The target is a Fis family transcriptional regulator: MSSKSRVHKPGRTAMSPLLRSLTQSRTAHAPVTQTMLLQAYAALDAFRRGHGARILHTTLSRHLLVSQELVHAGRGADARADIESAHAAMVRLDVRERQTGRWSLEDDDYASLCAALAIFDGQLSAASLSELASAEAKMIEGLMRSARLRALVEAAV

The starting minibinder is: MIEEFVKLQIEIYKEILKNKDINPNLRKSIKKNIKIVEKNPEIFAIGYKDQFSEQLKVIFEKYKNS

Backbone model:
Amino acid sequence: MSSKSRVHKPGRTAMSPLLRSLTQSRTAHAPVTQTMLLQAYAALDAFRRGHGARILHTTLSRHLLVSQELVHAGRGADARADIESAHAAMVRLDVRERQTGRWSLEDDDYASLCAALAIFDGQLSAASLSELASAEAKMIEGLMRSARLRALVEAAV
Amino acid sequence: MIEEFVKLQIEIYKEILKNKDINPNLRKSIKKNIKIVEKNPEIFAIGYKDQFSEQLKVIFEKYKNS
Repeated sequence: MSSKSRVHKPGRTAMSPLLRSLTQSRTAHAPVTQTMLLQAYAALDAFRRGHGARILHTTLSRHLLVSQELVHAGRGADARADIESAHAAMVRLDVRERQTGRWSLEDDDYASLCAALAIFDGQLSAASLSELASAEAKMIEGLMRSARLRALVEAAV
Repeated sequence: MIEEFVKLQIEIYKEILKNKDINPNLRKSIKKNIKIVEKNPEIFAIGYKDQFSEQLKVIFEKYKNS
């Protein structure tokens, strides 16, 4: 009985290990946000050089979804279009890999992602730990909802 | 274990820095993160091992061949 109840602990699955470690140290805000920013820039540079991989696409996409949730919360609200353009670039990158087996990033899409990461940098500098944790939880909830919907559609086929 | 993990991460960062044509913001971020990792190994190791370590291994392999 008790081992089955772990499925009903949604709050623990809503926060990444990195954010969880930061909430235990109120004075260590910068290490987490600087690591998130590094992850995003490293992934973007790898795609620019043709060195992409699925885990890098997942990481960058999730950070951009956190950025989008921060926009919804009022952090960088006037940059919504820039963040949407970056998500479109990530979709094109994914589609191209599925079609060709290569992670190629066009110049215009690279520029869109650079603009979005500049916005993300500003968001990370201004947001509180609580705001970051909330944005990540909403991002994860959205991913879980999409996965359930996809599974239902596939089962109907 | 933490010391070996931190050493490996810094070696990966330094390998990326050997590429002179990387994005300037990436270069700046790496230099800053080397200092952060050295001064905060315990926090970094807790949050790092699940996601970033795997990402860094992929990046290292790709940049090593460039």

All structures and binding effects here come from computation rather than measurement.

Problem: In which direction does I30V/N33L/F44V/K62R in the binder shift affinity? In helix 2, I30 grazes target L38, while N33 hydrogen-bonds to the target's Q34 backbone. F44 in helix 3 meets target T35, and K62 in helix 4 meets target H51.

Solution: Downward; predicted affinity drops. The starting design remains the parent, the best so far and the base for new variants. This variant has no reliable pose, though leucine's inability to make the N33 hydrogen bond may contribute.

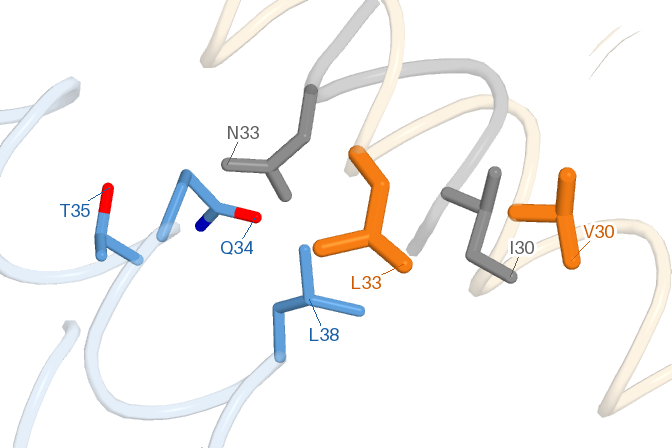
N33L and I30V on the parent's pose near target Q34, T35 and L38, with old side chains gray, new ones orange and target residues blue. The close-ups each come from a single predicted structure, whose polar contacts are dashed; the text follows the consensus of the predictions, so the two can differ.

Problem: Is N25D/Q55H beneficial, detrimental or neutral? Binder N25 in helix 2 rests against target Y41, and Q55 in helix 4 against target Q39 and T59.

Solution: Detrimental to predicted binding. No convincing complex emerges, so contacts cannot say which substitution is responsible.

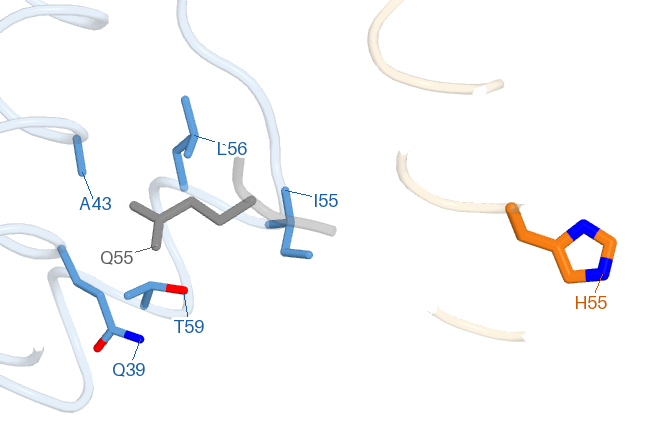
Q55H on the parent's pose, near target Q39, L56 and T59.

Problem: How does Q55F/Y63S bind compared with the parent? Binder Q55 touches target Q39 and T59. Farther along helix 4, Y63 hydrogen-bonds to target D45 and leans on target R49.

Solution: It is predicted to bind more weakly. Its placement is uncertain, but serine is probably too short to replace the tyrosine's contacts.

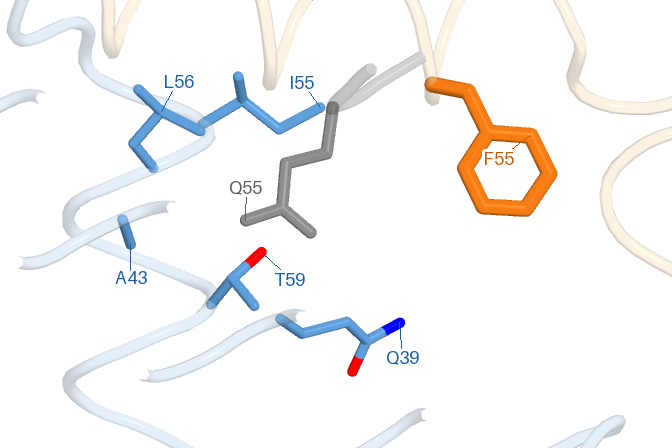
Q55F on the parent's pose, near target Q39, L56 and T59.

Problem: For N33Q/G47V/Q55F/K62I, which way does binding move? Binder N33 bonds to the target's Q34 backbone, G47 in helix 3 skims target L18, Q55 meets target Q39 and T59, and K62 meets target H51.

Solution: Upward: predicted binding improves greatly, and this variant becomes the parent. Q33 hydrogen-bonds to target T35, and V47 brushes target L18 and L22. F55 keeps the old contacts and adds target A42 and L56, while I62 covers target A46, H51 and G52. Better burial of this largely nonpolar patch is a plausible reason, though no substitution is isolated. Since Q55F is compatible with a gain, suspicion for the previous loss falls on Y63S.

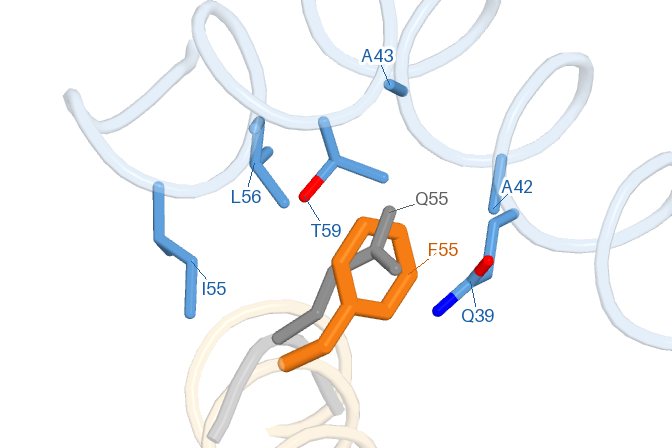
Q55F among target Q39, A42, L56 and T59.

Problem: What would you expect Y13V/L26M/V47F/Y63K to do to binding? Binder Y13 in helix 1 touches target L38, and L26 in helix 2 sits against target Y41, A42 and D45. V47 brushes target L18 and L22, and Y63 engages target D45 and R49.

Solution: Weaken it greatly, by prediction. No dependable pose results. Valine may fall short of target L38, and K63 would put a positive charge near target R49.

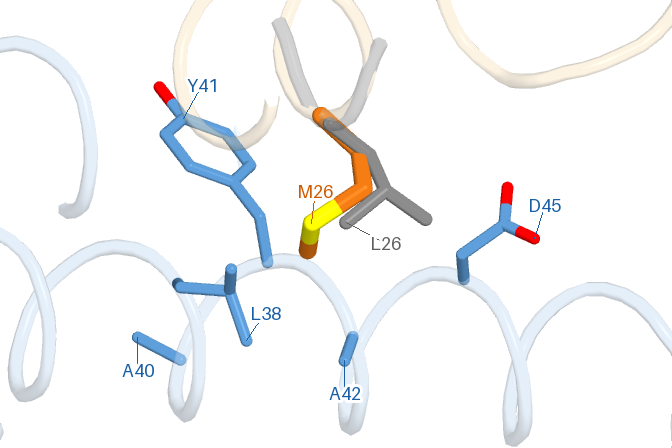
L26M on the parent's pose, near target Y41, A42 and D45.

Problem: In which direction does D21W/S29I/I36Y/I43H shift affinity? Binder loop residue D21 forms a salt bridge with target R49, and S29 skims target Q34, L37 and L38. I36 in helix 2 and I43 in helix 3 both lie against target P31.

Solution: Downward; predicted affinity drops sharply. I29 gains packing against target L37, L38 and Y41, but W21 gives up the salt bridge, Y36 retains only target P31, and H43 merely grazes target S25. Those losses probably outweigh the gain.

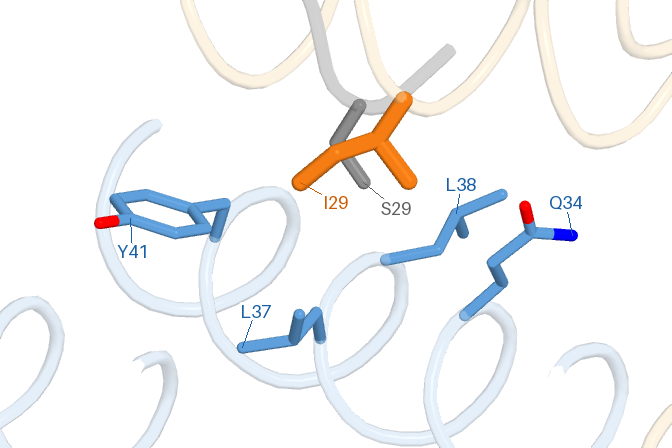
S29I beside target Q34, L37, L38 and Y41.

Problem: Is Y13I/S29Y/Q51F/E54T beneficial, detrimental or neutral? Binder Y13 meets target L38, which S29 also skims. Loop residue Q51 touches target V7, and E54 in helix 4 touches target I55.

Solution: Strongly detrimental in the prediction. The binder cannot be placed reliably, leaving the cause open, although tyrosine may crowd the space that serine occupies.

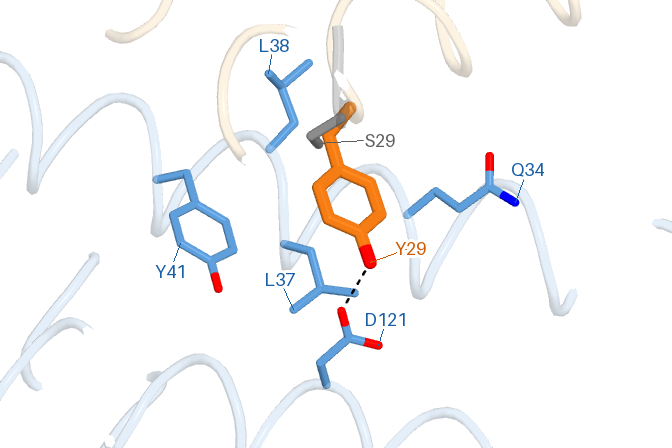
S29Y beside target Q34, L37, L38 and Y41.

Problem: How does Q33E/I59V bind compared with the parent? Binder Q33 hydrogen-bonds to target T35, while I59 in helix 4 nestles against target A42 and L56.

Solution: It is predicted to bind far more weakly. E33 keeps the hydrogen bond, but V59 loses target A42 and hardly reaches target L56. The binder shifts, shedding contacts around target A28 to P31. The new charge or the smaller side chain could be responsible.

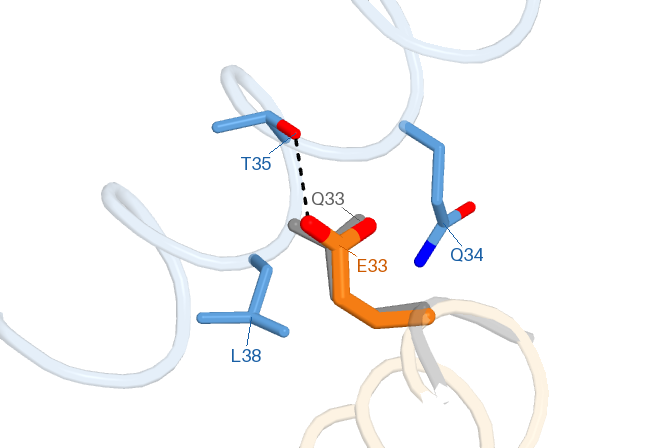
Q33E beside target Q34, T35 and L38.

Problem: For N25K/V37A/F55L/I62K, which way does binding move? Binder N25 touches target Y41, while V37 in helix 2 has no lasting contact. F55 and I62 cover the patch around target A42, A46 and L56.

Solution: Downward: modelled binding deteriorates severely, with no trustworthy pose. Shrinking F55 and charging position 62 plausibly undo the nonpolar packing of helix 4.

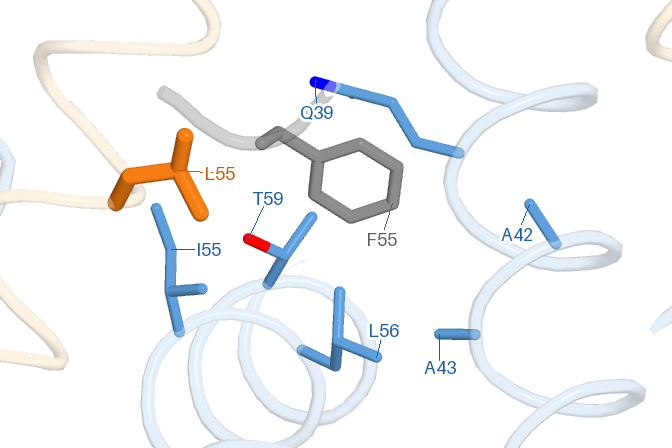
F55L on the parent's pose, near target Q39, A42, L56 and T59.

Problem: What should K32G/I46E/Q51I/S66N do to binding, if anything? Binder K32 grazes target Q34, I46 in helix 3 meets target L18, Q51 meets target V7, and terminal S66 grazes target R49.

Solution: It is expected to weaken it. N66 gains a hydrogen bond to target H51, but G32, E46 and I51 make no stable contact. Glutamate is probably a poor partner for the greasy target L18, and glycine may loosen helix 2.

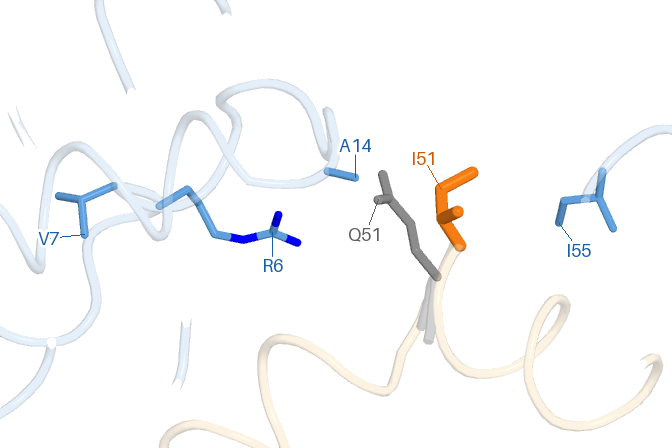
Q51I with target R6, V7, A14 and I55.

Problem: In which direction does I22K/Y48F/Q51D/F52W shift affinity? Binder loop residues I22 and Q51 touch target D45 and V7, respectively. Y48 in helix 3 meets target V32 and T35, and F52 in helix 4 meets target T35 and Q39.

Solution: Downward; computed affinity falls steeply. F48 keeps its contacts, W52 trades target T35 for L38, and D51 disengages. K22 only brushes target D45 and R49, and binder N23 loses its backbone hydrogen bond to target D45, suggesting that a disturbed loop is part of the cost.

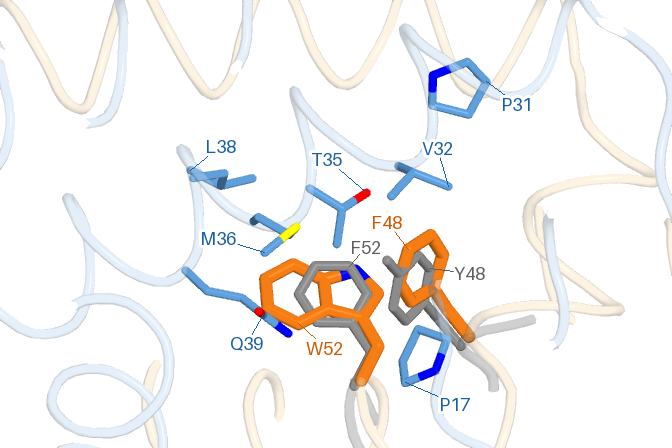
Y48F and F52W near target V32, T35, L38 and Q39.

Problem: Is N25L/V47K/E54L/F55Y beneficial, detrimental or neutral? Binder N25 meets target Y41, V47 skims target L18 and L22, E54 meets target I55, and F55 spans target Q39, A42, L56 and T59.

Solution: Highly detrimental to predicted binding. Without a credible pose the explanation is tentative, but a lysine charge and a tyrosine hydroxyl may both be awkward beside nonpolar side chains.

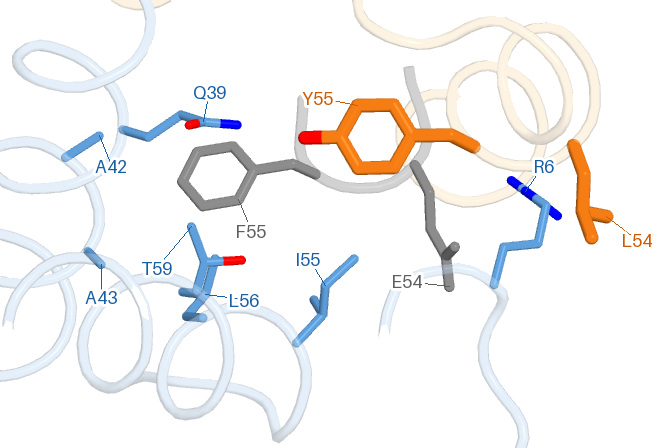
F55Y and E54L on the parent's pose, near target Q39, I55, L56 and T59.

Problem: How does Q33E/S66T bind compared with the parent? Binder Q33 contacts target T35 and L38, while S66 only grazes target R49.

Solution: Much more weakly, according to the prediction. Both positions keep their contacts, yet the binder shifts and loses the same packing around target A28 to P31 as with Q33E/I59V. That repetition points to the shared glutamate: its shape resembles glutamine, but its charge seems unwelcome here.

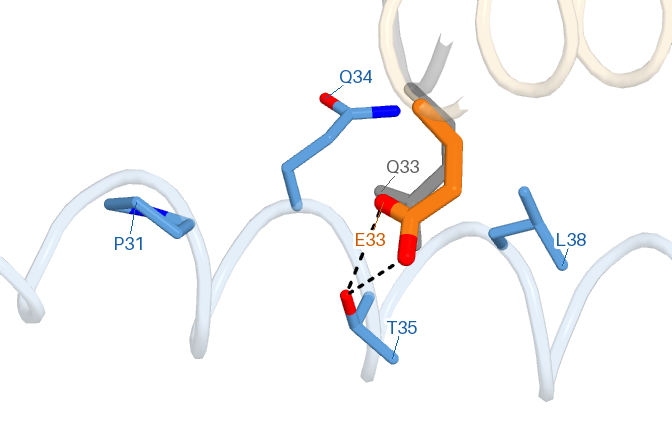
Q33E with target P31, Q34, T35 and L38.

Problem: For Q33N/Q51E/F52L/F55Q, which way does binding move? Binder Q33 bonds to target T35, Q51 touches target V7, F52 meets target T35 and Q39, and F55 reaches target A42 and L56.

Solution: Downward: predicted binding deteriorates. N33 returns to the target's Q34 backbone, E51 meets target P17, and L52 keeps only target Q39. Q55 hydrogen-bonds to target Q39 and T59 but leaves target A42 and L56. Polar bonds may not repay the lost burial.

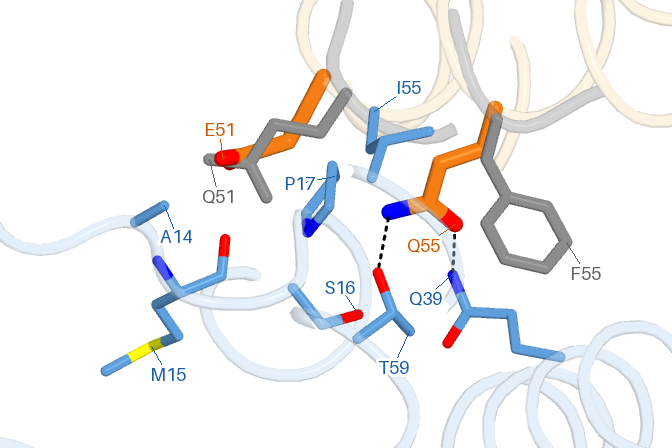
F55Q and Q51E near target P17, Q39, I55 and T59.

Problem: What would you expect I43F/F52Q to do to binding? Binder I43 lies against target A28 and P31, and F52 against target T35 and Q39.

Solution: Strengthen it, by prediction, and this variant becomes the parent. F43 spans target S21 and P31, while Q52 only brushes its old partners. Elsewhere, binder I30 gains target L38, Q51 gains target P17, and Y63 hydrogen-bonds to the target's A46 backbone. The new ring's reach may help, or less bulk at 52 may let the binder settle; the two effects cannot be separated.

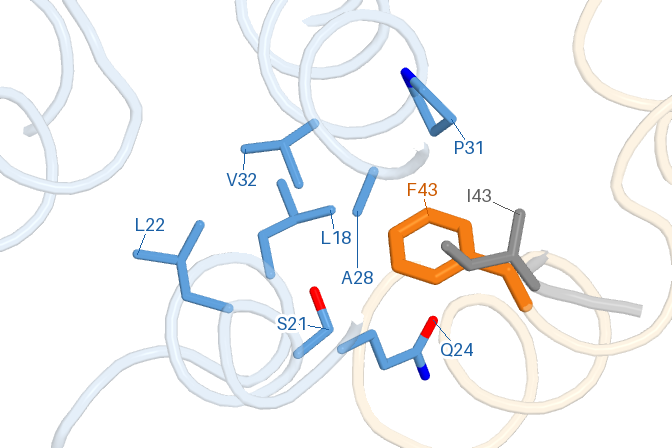
I43F near target L18, S21, A28 and P31.

Problem: In which direction does N23E/N40M/D50W/I62H shift affinity? Binder loop residue N23 hydrogen-bonds to target D45 and Y110. N40 grazes target P31, D50 has no lasting contact, and I62 covers target A46 and H51.

Solution: Downward; predicted affinity drops a long way, and the pose is unresolved. E23 may be repelled by target D45, and histidine may suit target A46 less well than isoleucine does.

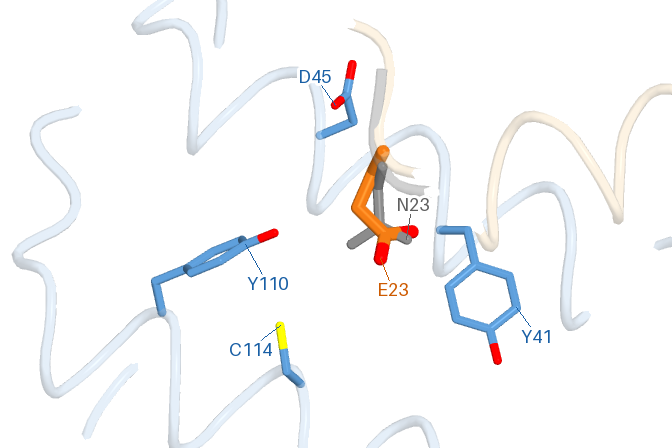
N23E near target Y41, D45, Y110 and C114.

Problem: Is L26F/F55I/I62Y/Y63L beneficial, detrimental or neutral? Binder L26 and F55 converge on target A42, I62 covers target A46 and H51, and Y63 hydrogen-bonds to target D45 and A46.

Solution: Severely detrimental to computed binding, with no well-defined complex. Leucine cannot make the tyrosine's side-chain hydrogen bonds, and the other swaps may put the wrong shapes into a close fit.

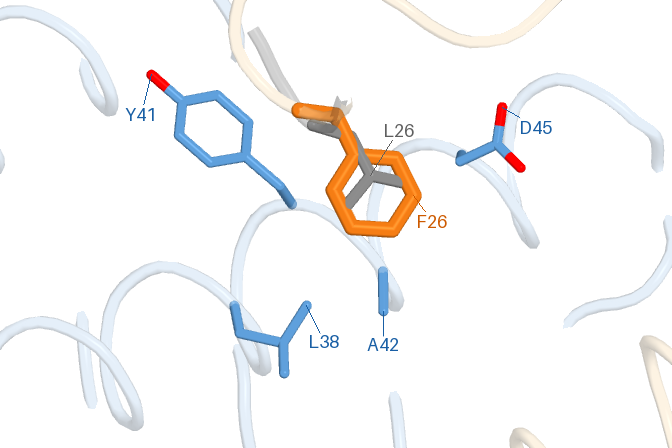
L26F beside target L38, Y41, A42 and D45.

Problem: How does N19D/F55L/I59L/I62K bind compared with the parent? Binder loop residue N19 skims target R49, F55 and I59 share target A42 and L56, and I62 meets target A46 and H51.

Solution: It is modelled to bind far more weakly. D19 gains a salt bridge to target R49, but L55 keeps only target Q39, L59 keeps only target A42, and K62 disengages. An added charge pair apparently cannot offset the thinner packing along helix 4.

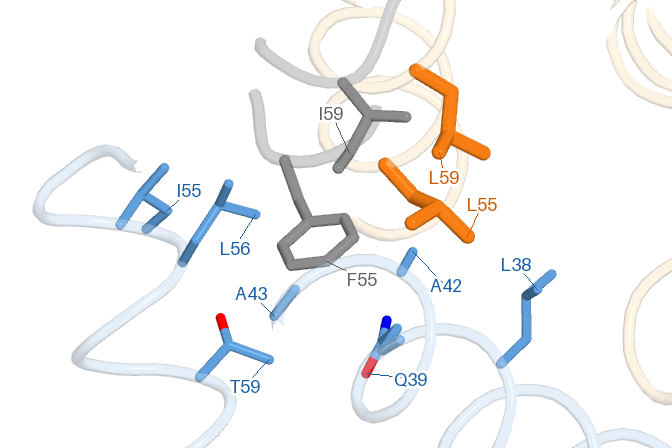
F55L and I59L near target Q39, A42, L56 and T59.

Problem: For N25W/S53Q/K57L/I59W, which way does binding move? Binder N25 touches target Y41, and I59 touches target A42 and L56. S53 and K57 in helix 4 make no persistent contact.

Solution: Downward: predicted binding declines. W25 still meets target Y41, and Q53 and L57 remain uninvolved. W59 and binder V58 lose target L56, while I62 trades target A46 for L56. Tryptophan may be too bulky at 59.

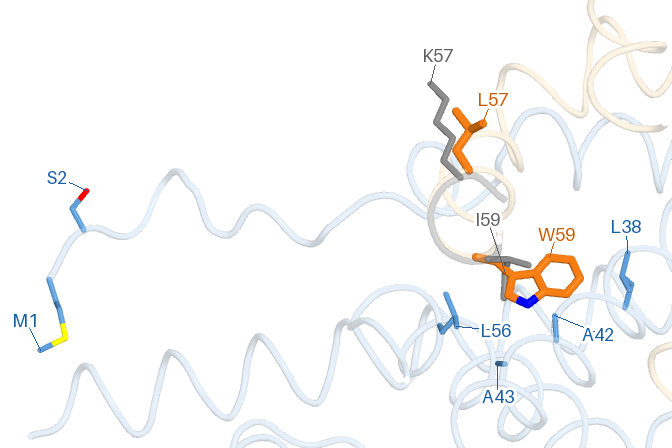
I59W and K57L with target L38, A42 and L56.

The best design carries N33Q/I43F/G47V/F52Q/Q55F/K62I and is predicted to bind far better than the start, with a confidently modelled interface: MIEEFVKLQIEIYKEILKNKDINPNLRKSIKKQIKIVEKNPEFFAIVYKDQQSEFLKVIFEIYKNS

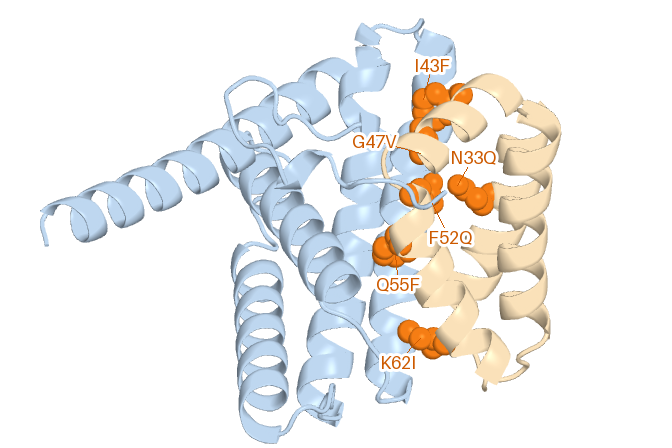
The final complex, with the target pale blue, the binder pale orange and side chains that differ from the start as orange spheres.

The predictions favor a closely fitted nonpolar face on binder helix 4: phenylalanine at 55, valine at 58 and isoleucine at 59 and 62, together covering target A42, A46 and L56. Beside it, they favor Y63 and N23 hydrogen-bonding to target D45, with L26 against target Y41 and A42. Toward the other end, they favor neutral Q33 bonding to target T35, Y13 and I30 against target L38, and an aromatic F43 over target S21 and P31, paired with glutamine at 52.

Because substitutions come in groups, each preference is an inference. Still, the predictions argue against a negative charge at binder position 33, lysine at 62, smaller or bulkier replacements for I59, and giving up the rings at 55 and 63. They favor preserving that packing over trading it for an extra hydrogen bond or salt bridge.